# Side-chain swaps in an antibody Fv against a bacterial FeS-binding protein

The target was a bacterial FeS-binding protein: MSNVRIHLTFPDIESRKPVIYEMGKTYNVITNIRRADMTEKTGWMDLEISGSDVDIDKAIDYLKNKKIMVSPIEGDVIE

The starting Fv, with heavy chain (HC) and light chain (LC) each numbered sequentially: VH: EVQLQQSGVELVRAGSSVKMSCKASGYTFTDSDMNWVKQRPGQGLEWIGYNDPGEGDIAYNEKFKGKTTLTVDKSSSTAYMQLRSLTSEDSAVYFCARIDLSRRLNPFDYWGQGTTLTVSS VL: DIQMTQIPSSLSASLGDRVSISCRASQDISDYLNWYQQKPDGTIKLLIYFADNLESGVPSRFSGSGSGTDYSLTISNLEQEDIATYFCQQTIAFPFTFGGGTKLEIK

In silico complex, binder last:
């Protein structure tokens, strides 16, 4: 069971469906939206994904196929 | 009023490490991201990365991942950046700059005065 | 990475002039575009955020415009204090990236 944090950049290509919800239903992962700034069509989001490494990789590939940019965020002990 | 006070000028030898600081005041430290930016002489600005002291997130520009370590000390409202294995390419002015997470739309609304690093061979 | 191309790299203008600085992104950044001023002493401040919002305390002779990939900073009625280098920045995608800067001189 792995836990990955990512920064998502949504293009000005509207999603007619809730992409994060659909990803969570399709792949065996748990998602947590940590923060976001979204308009109707575009914006960014910091997302946490939990699951097996394989399922997380599939979920990330799903996002990339939707033309969403994915960048890593590290979560660690501060200090 | 918001202030970001950076540590002083650094003159160091190639191959060593340096750790510089950015002390925040006038706001709640855990309600913002602390970003770091590099400016080499006669060149533009490069984003290094940020810490989020509230949530514990760290993001790096991939270009700087092996070069830098970003940390925070919440008790002193201070952010730190360590640069390792210094070369002449690391000679630059380094800025800290905050993003206020309580406002929308991530501008760097306050900047430190900059720390000048000179790496000598 | 999203590349930010800033034109011109330098310009010289007279007091009272109106100038514009161009910033082009390599892909759509959806108005997540900020403008910064760096004074000759090296200090940096925010001028414009989200393409066209004037930051509090910034003179109204500064304005931003544009959308998609093409953005501009306009300075009307140039004053001596406007001698500076100006940078655009996108903040929608990591790494955050800046334009190469525009050095403004008053002749």

Every structure and outcome here reflects a prediction model's view of the interface, not a lab measurement.

## The CDR-H2 loop

The complex with HC P53A was predicted to be about as tight as the starting one. Neither proline nor alanine kept a steady contact with the target, so the swap was left out.

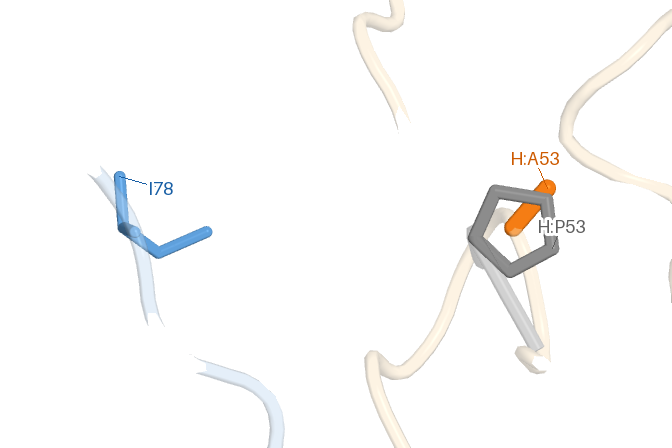
HC P53A near target Ile78, with the old side chain gray, the new one orange and target residues blue. The close-ups each come from a single predicted structure, whose polar contacts are dashed; a bond that most other predictions lack is treated as absent in the text.

The HC D52Y mutant was expected to stick about as well as the starting design, still the best design so far. HC Asp52 had formed a salt bridge with target Arg35, whereas tyrosine packed against that arginine. HC Glu55 also gained a backbone hydrogen bond to target Arg5 and packing on Arg34. These contacts may have offset the lost charge pair, and the design stayed unchanged.

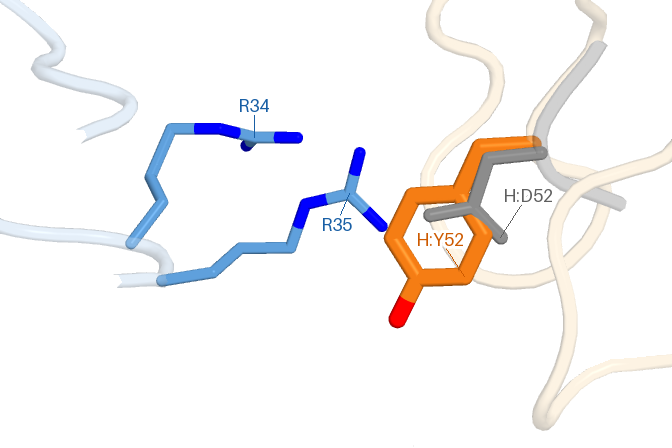
HC D52Y with target Arg34 and Arg35.

After HC I58L, the modelled hold on the target was about the same. The backbone hydrogen bond to target Glu74 survived, while packing moved from target Asp76 to Glu74 and Val77. Elsewhere, HC Tyr80 picked up target Glu79 and HC Tyr50 lost its hydrogen bond to Arg35. Isoleucine stayed.

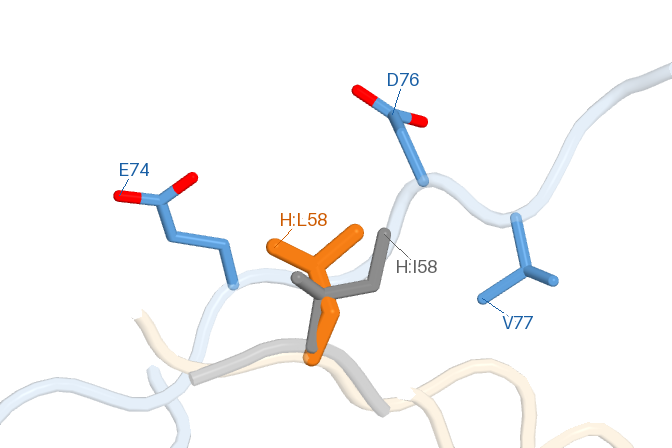
HC I58L with target Glu74, Asp76 and Val77.

For HC I58R, the predicted verdict was no real change. Arginine formed no salt bridge with this acidic target loop and lost the packing on Asp76, yet the backbone bond to Glu74 persisted. Position 58 therefore seemed to work mainly through its main chain, and the starting design stood.

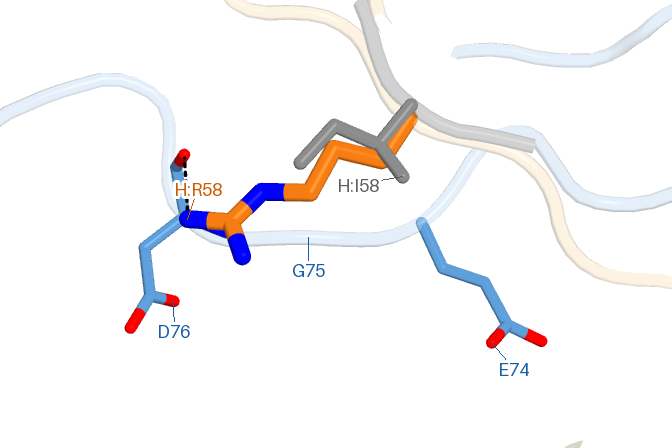
HC I58R with target Glu74, Gly75 and Asp76.

## The CDR3 loops and CDR-L1

HC N106F + LC A93L greatly weakened predicted binding and was dropped. HC Asn106 had rested on target Trp44, and LC Ala93 on target Thr9 and Met69. The mutant could not be placed on the target with confidence. Extra bulk may have crowded these CDR3 sites, but neither swap was tested alone.

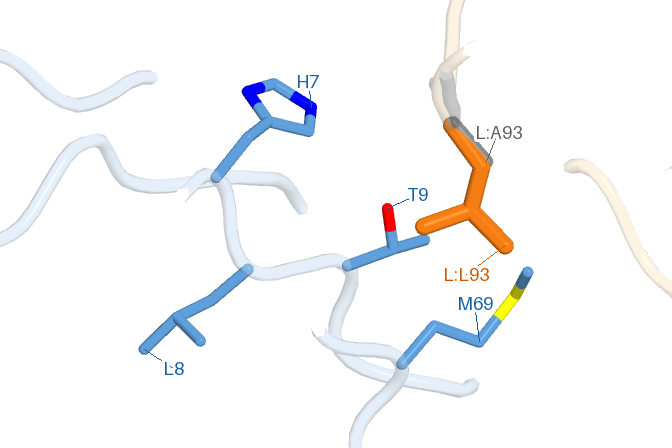
LC A93L laid onto the earlier design's pose, with target His7, Leu8, Thr9 and Met69.

With HC L101I + L105S in place, the binder was predicted to outbind the starting design, and it became the best design so far. In CDR-H3, Leu101 had only grazed target Arg35, while Ile101 packed against it. Ser105, like the leucine before it, hardly reached target Asp37. HC Ile58 gained packing on Glu74, although the HC Tyr50 bond to Arg35 and HC Asn106 packing on Trp44 disappeared. A better fit from the branched isoleucine was plausible, but the credit belonged to the pair.

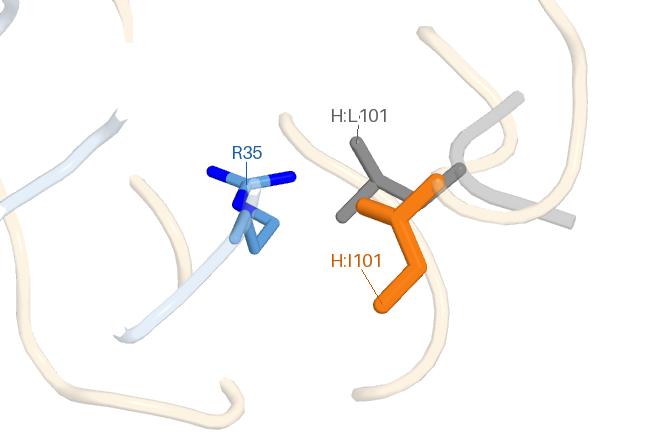
HC L101I with target Arg35.

The complex with LC S30R was likely looser than with the best design so far. In CDR-L1, Ser30 had sat against target Thr42. Arginine hydrogen-bonded to the backbone of target Phe10 and Thr42 and packed on Asp12. However, LC Tyr32 lost its packing on target Thr39, and LC Ile92 lost Trp44. The long side chain may have bought its contacts by displacing its neighbors, and serine was kept.

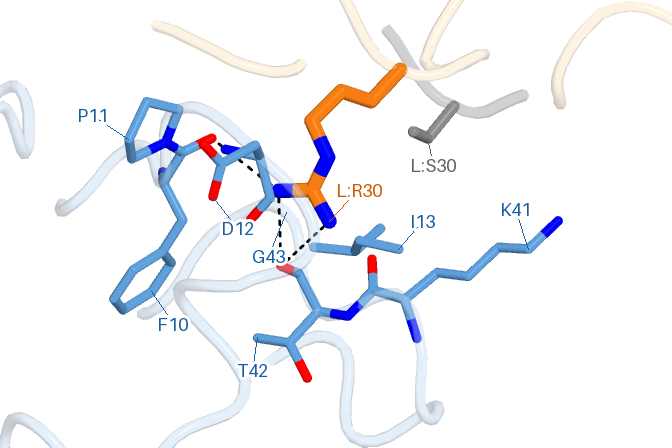
LC S30R with target Phe10, Asp12, Thr42 and nearby residues.

The LC T91V mutant was predicted to stick better than the best design so far and replaced it. Thr91 in CDR-L3 had only brushed target Trp44, and valine had no steady target contact. HC Ile58 gained packing on target Val77, while the salt bridge from HC Arg104 to target Asp37 gave way to simple packing. These contacts did not explain the gain. Replacing a hydroxyl with a methyl may have helped the loop settle.

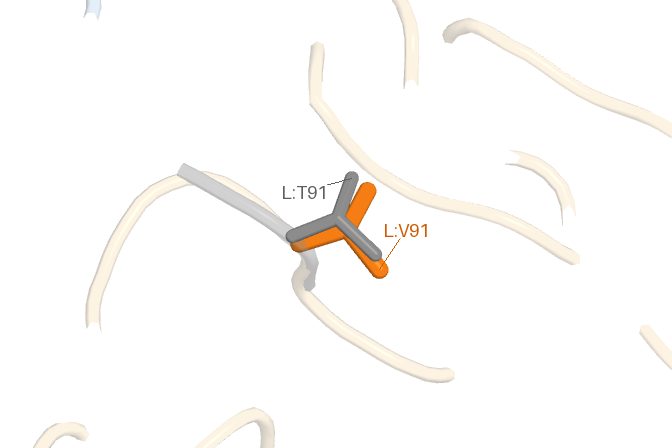
LC T91V, with no target residue close enough to draw.

## Across the light-chain loops

After LC F50T, the binder was expected to hold on about as tightly as the best design so far. Phe50 in CDR-L2 had just skimmed target Thr39, and threonine made no lasting contact. The ring apparently added little to the interface, and the swap was not carried forward.

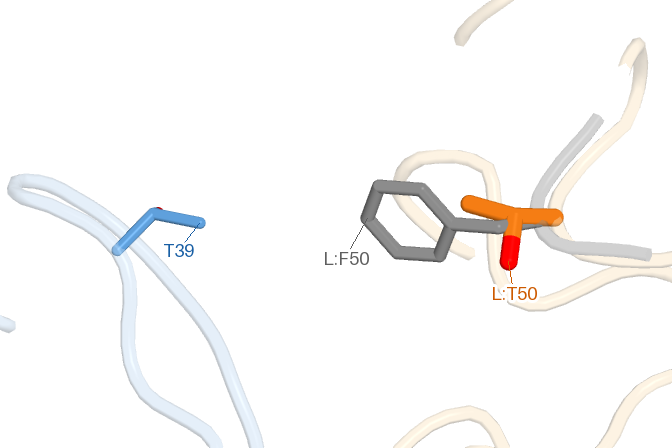
LC F50T with target Thr39.

For LC I92W, the computed verdict was severe impairment. Ile92 in CDR-L3 had made backbone hydrogen bonds to target His7 and Thr9 while packing on Thr9, Gly43 and Trp44. With tryptophan, no reliable binding pose emerged. The indole was probably too large for a site where the main chain had to approach the target strand closely, and isoleucine stayed.

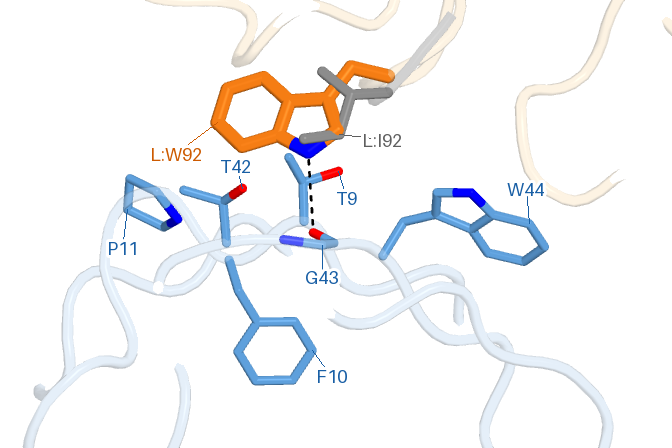
LC I92W with target Thr9, Gly43, Trp44 and nearby residues.

LC Q27W improved predicted binding and gave a new best design so far. Gln27 in CDR-L1 had scarcely reached target Met69, whereas tryptophan packed on both Met69 and Pro11. LC Ala93 gave up its own contact with Met69, and LC Tyr32 lost Thr39. This edge position apparently had room for a broad ring to cover nonpolar surface.

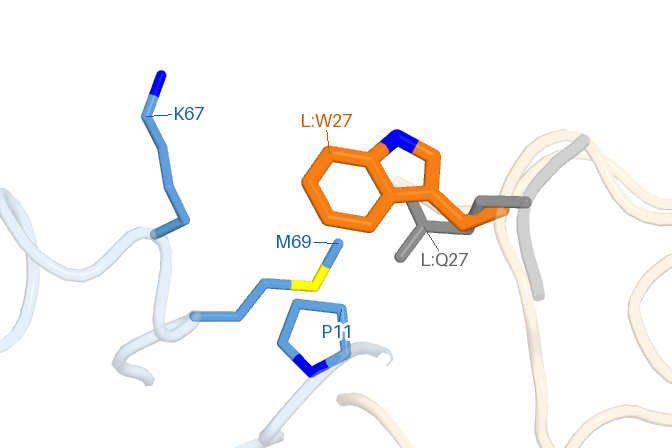
LC Q27W with target Pro11, Lys67 and Met69.

## The heavy-chain face

With HC R104Y + S105N in place, the modelled binder fell far short of the best design so far. Arg104 had packed on target Asp37 and made a backbone hydrogen bond to Trp44, while Ser105 had no steady contact. The mutant docked differently: Tyr104 packed on target Ile30 and Asn32 and hydrogen-bonded to Ser50, and Asn105 made a backbone bond to Asn32. Losing the arginine may have unseated CDR-H3, though the swaps were not separated. Both were discarded.

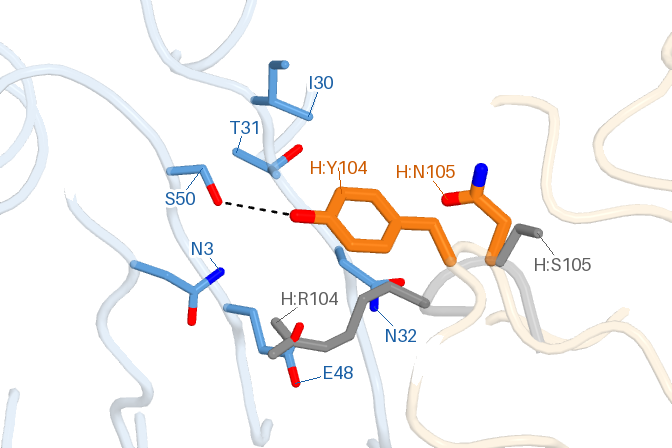
HC R104Y + S105N, with the old binder laid onto the mutant's pose, near target Ile30, Asn32 and Ser50.

The complex with HC A59D was likely much looser than with the best design so far. Ala59 in CDR-H2 had lightly touched target Pro72, and the aspartate mutant had no dependable pose. A carboxylate beside nonpolar Pro72 and Ile73 may have lost its water without finding a partner. Alanine remained.

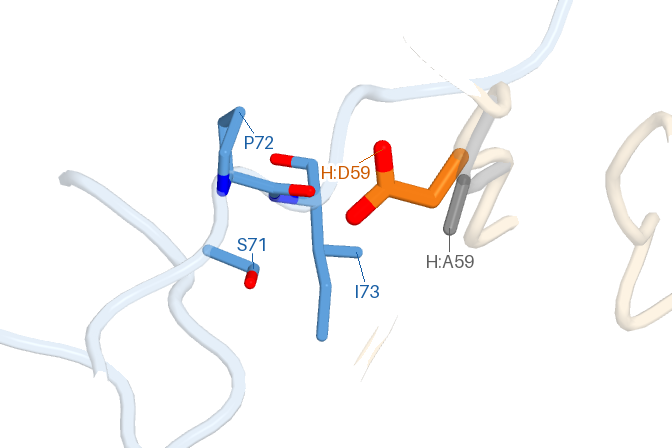
HC A59D laid onto the earlier design's pose, with target Ser71, Pro72 and Ile73.

The HC I101R mutant was expected to stick less well than the best design so far. Arginine still packed on target Arg35, as isoleucine had, but brought a positive charge close to it. LC Ser30 also lost a hydrogen bond to target Thr42. Repulsion was the likeliest cause, and Ile101 was retained.

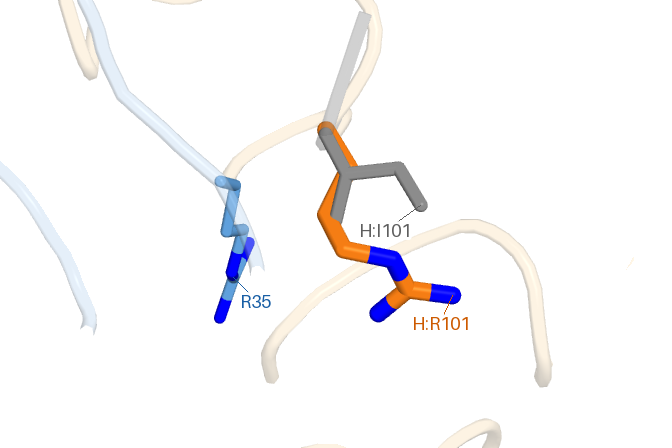
HC I101R with target Arg35.

After HC D52Y, now on the updated background, the binder was predicted to hold on more tightly, making it the best design so far. Once more a salt bridge to target Arg35 became ring packing. This time HC Tyr50 regained its hydrogen bond to Arg35, while HC Ile101 lost its packing there. Aromatic rings can sit favorably against arginine, but the earlier neutral result suggested that the benefit depended on the other swaps.

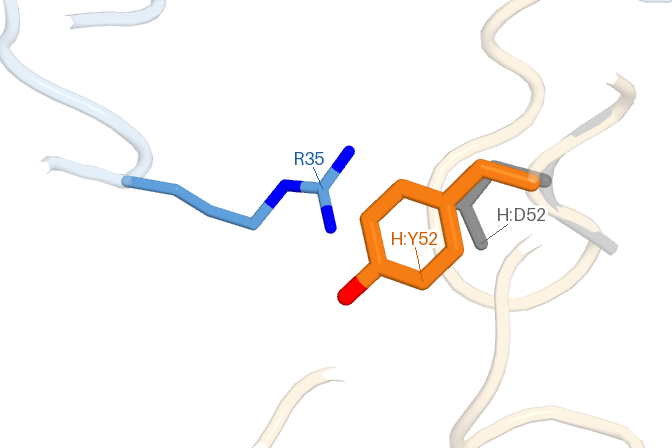
HC D52Y with target Arg35.

## Aromatic positions in CDR-L3 and CDR-H2

For LC F94N, the predicted verdict was a large loss of binding. Phe94 had packed on target His7 and Ser71, and asparagine kept only Ser71. The small polar amide probably could not replace the ring's cover over the histidine, so the swap was rejected.

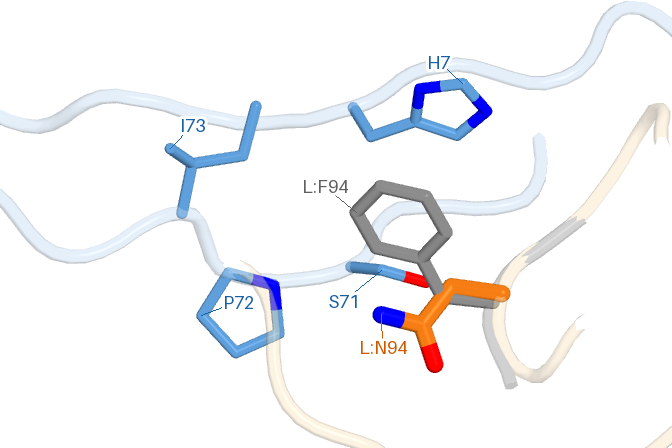
LC F94N with target His7, Ser71, Pro72 and Ile73.

HC Y50A weakened predicted binding and was not kept. Tyr50 had hydrogen-bonded to target Arg35, while alanine made no steady contact. HC Glu55 and Ile101 picked up Arg35, but Glu55 lost its backbone bond to target Arg5, and HC Asn106 lost Trp44. Earlier mutants had shed the Tyr50 hydrogen bond without penalty, so the ring's bulk may have mattered more than its hydroxyl.

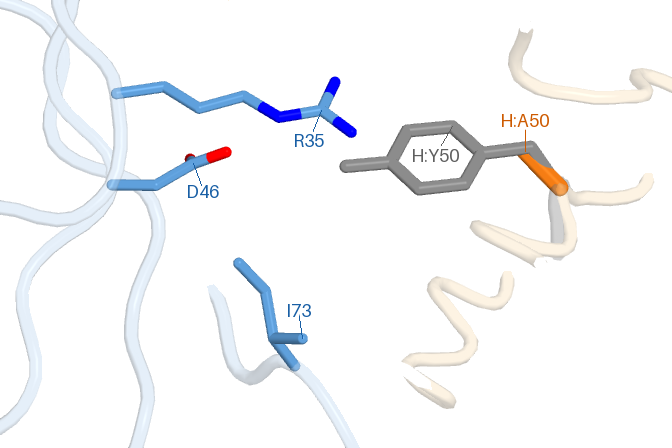
HC Y50A with target Arg35, Asp46 and Ile73.

## The whole interface

The best design overall carried HC D52Y + L101I + L105S and LC Q27W + T91V. It had a confidently modelled interface and was predicted to bind far better than the start.

Its sequence: VH: EVQLQQSGVELVRAGSSVKMSCKASGYTFTDSDMNWVKQRPGQGLEWIGYNYPGEGDIAYNEKFKGKTTLTVDKSSSTAYMQLRSLTSEDSAVYFCARIDISRRSNPFDYWGQGTTLTVSS VL: DIQMTQIPSSLSASLGDRVSISCRASWDISDYLNWYQQKPDGTIKLLIYFADNLESGVPSRFSGSGSGTDYSLTISNLEQEDIATYFCQQVIAFPFTFGGGTKLEIK

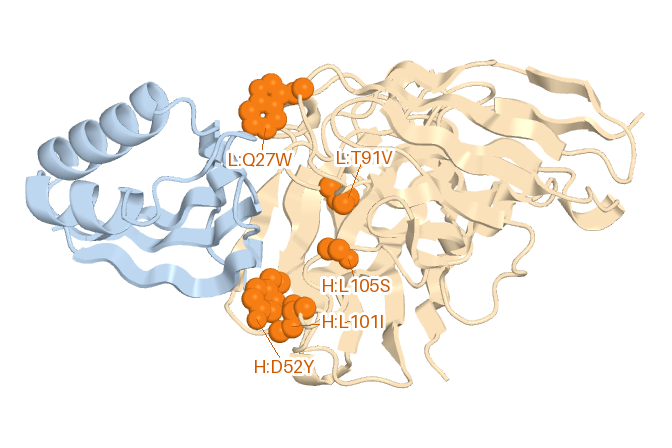
The final complex, with the target pale blue, the binder pale orange and side chains differing from the start as orange spheres.

On the heavy chain, the predictions favored acidic and aromatic partners for the target's arginines. HC Asp33, Tyr50 and Tyr52 surrounded Arg35, while HC Glu55 and Asp57 paired with Arg34, and Asp57 also with Arg5. The target's acidic tail met the HC Ile58 backbone and the framework lysines, with Lys65 at Glu74 and Lys19 at Glu79. CDR-H3 did best with an uncharged residue at 101 and with Arg104 and Asn106 retained by target Asp37 and Trp44.

On the light chain, they favored Ile92 fitted against target Thr9, Gly43 and Trp44, with nonpolar Val91 beside it. Rings suited the surrounding surface: LC Phe94 on His7, Trp27 on Pro11 and Met69, and the untested Tyr32 on Asp37 and Trp44.

The predictions argued against a positive charge at HC 101, an acid at HC 59, large side chains at LC 30 or 92, and removing the rings at HC 50 or LC 94. Enlarging HC 106 and LC 93 together also fared badly. HC 53, the HC 58 side chain and LC 50 tolerated the swaps tried but offered no predicted gain.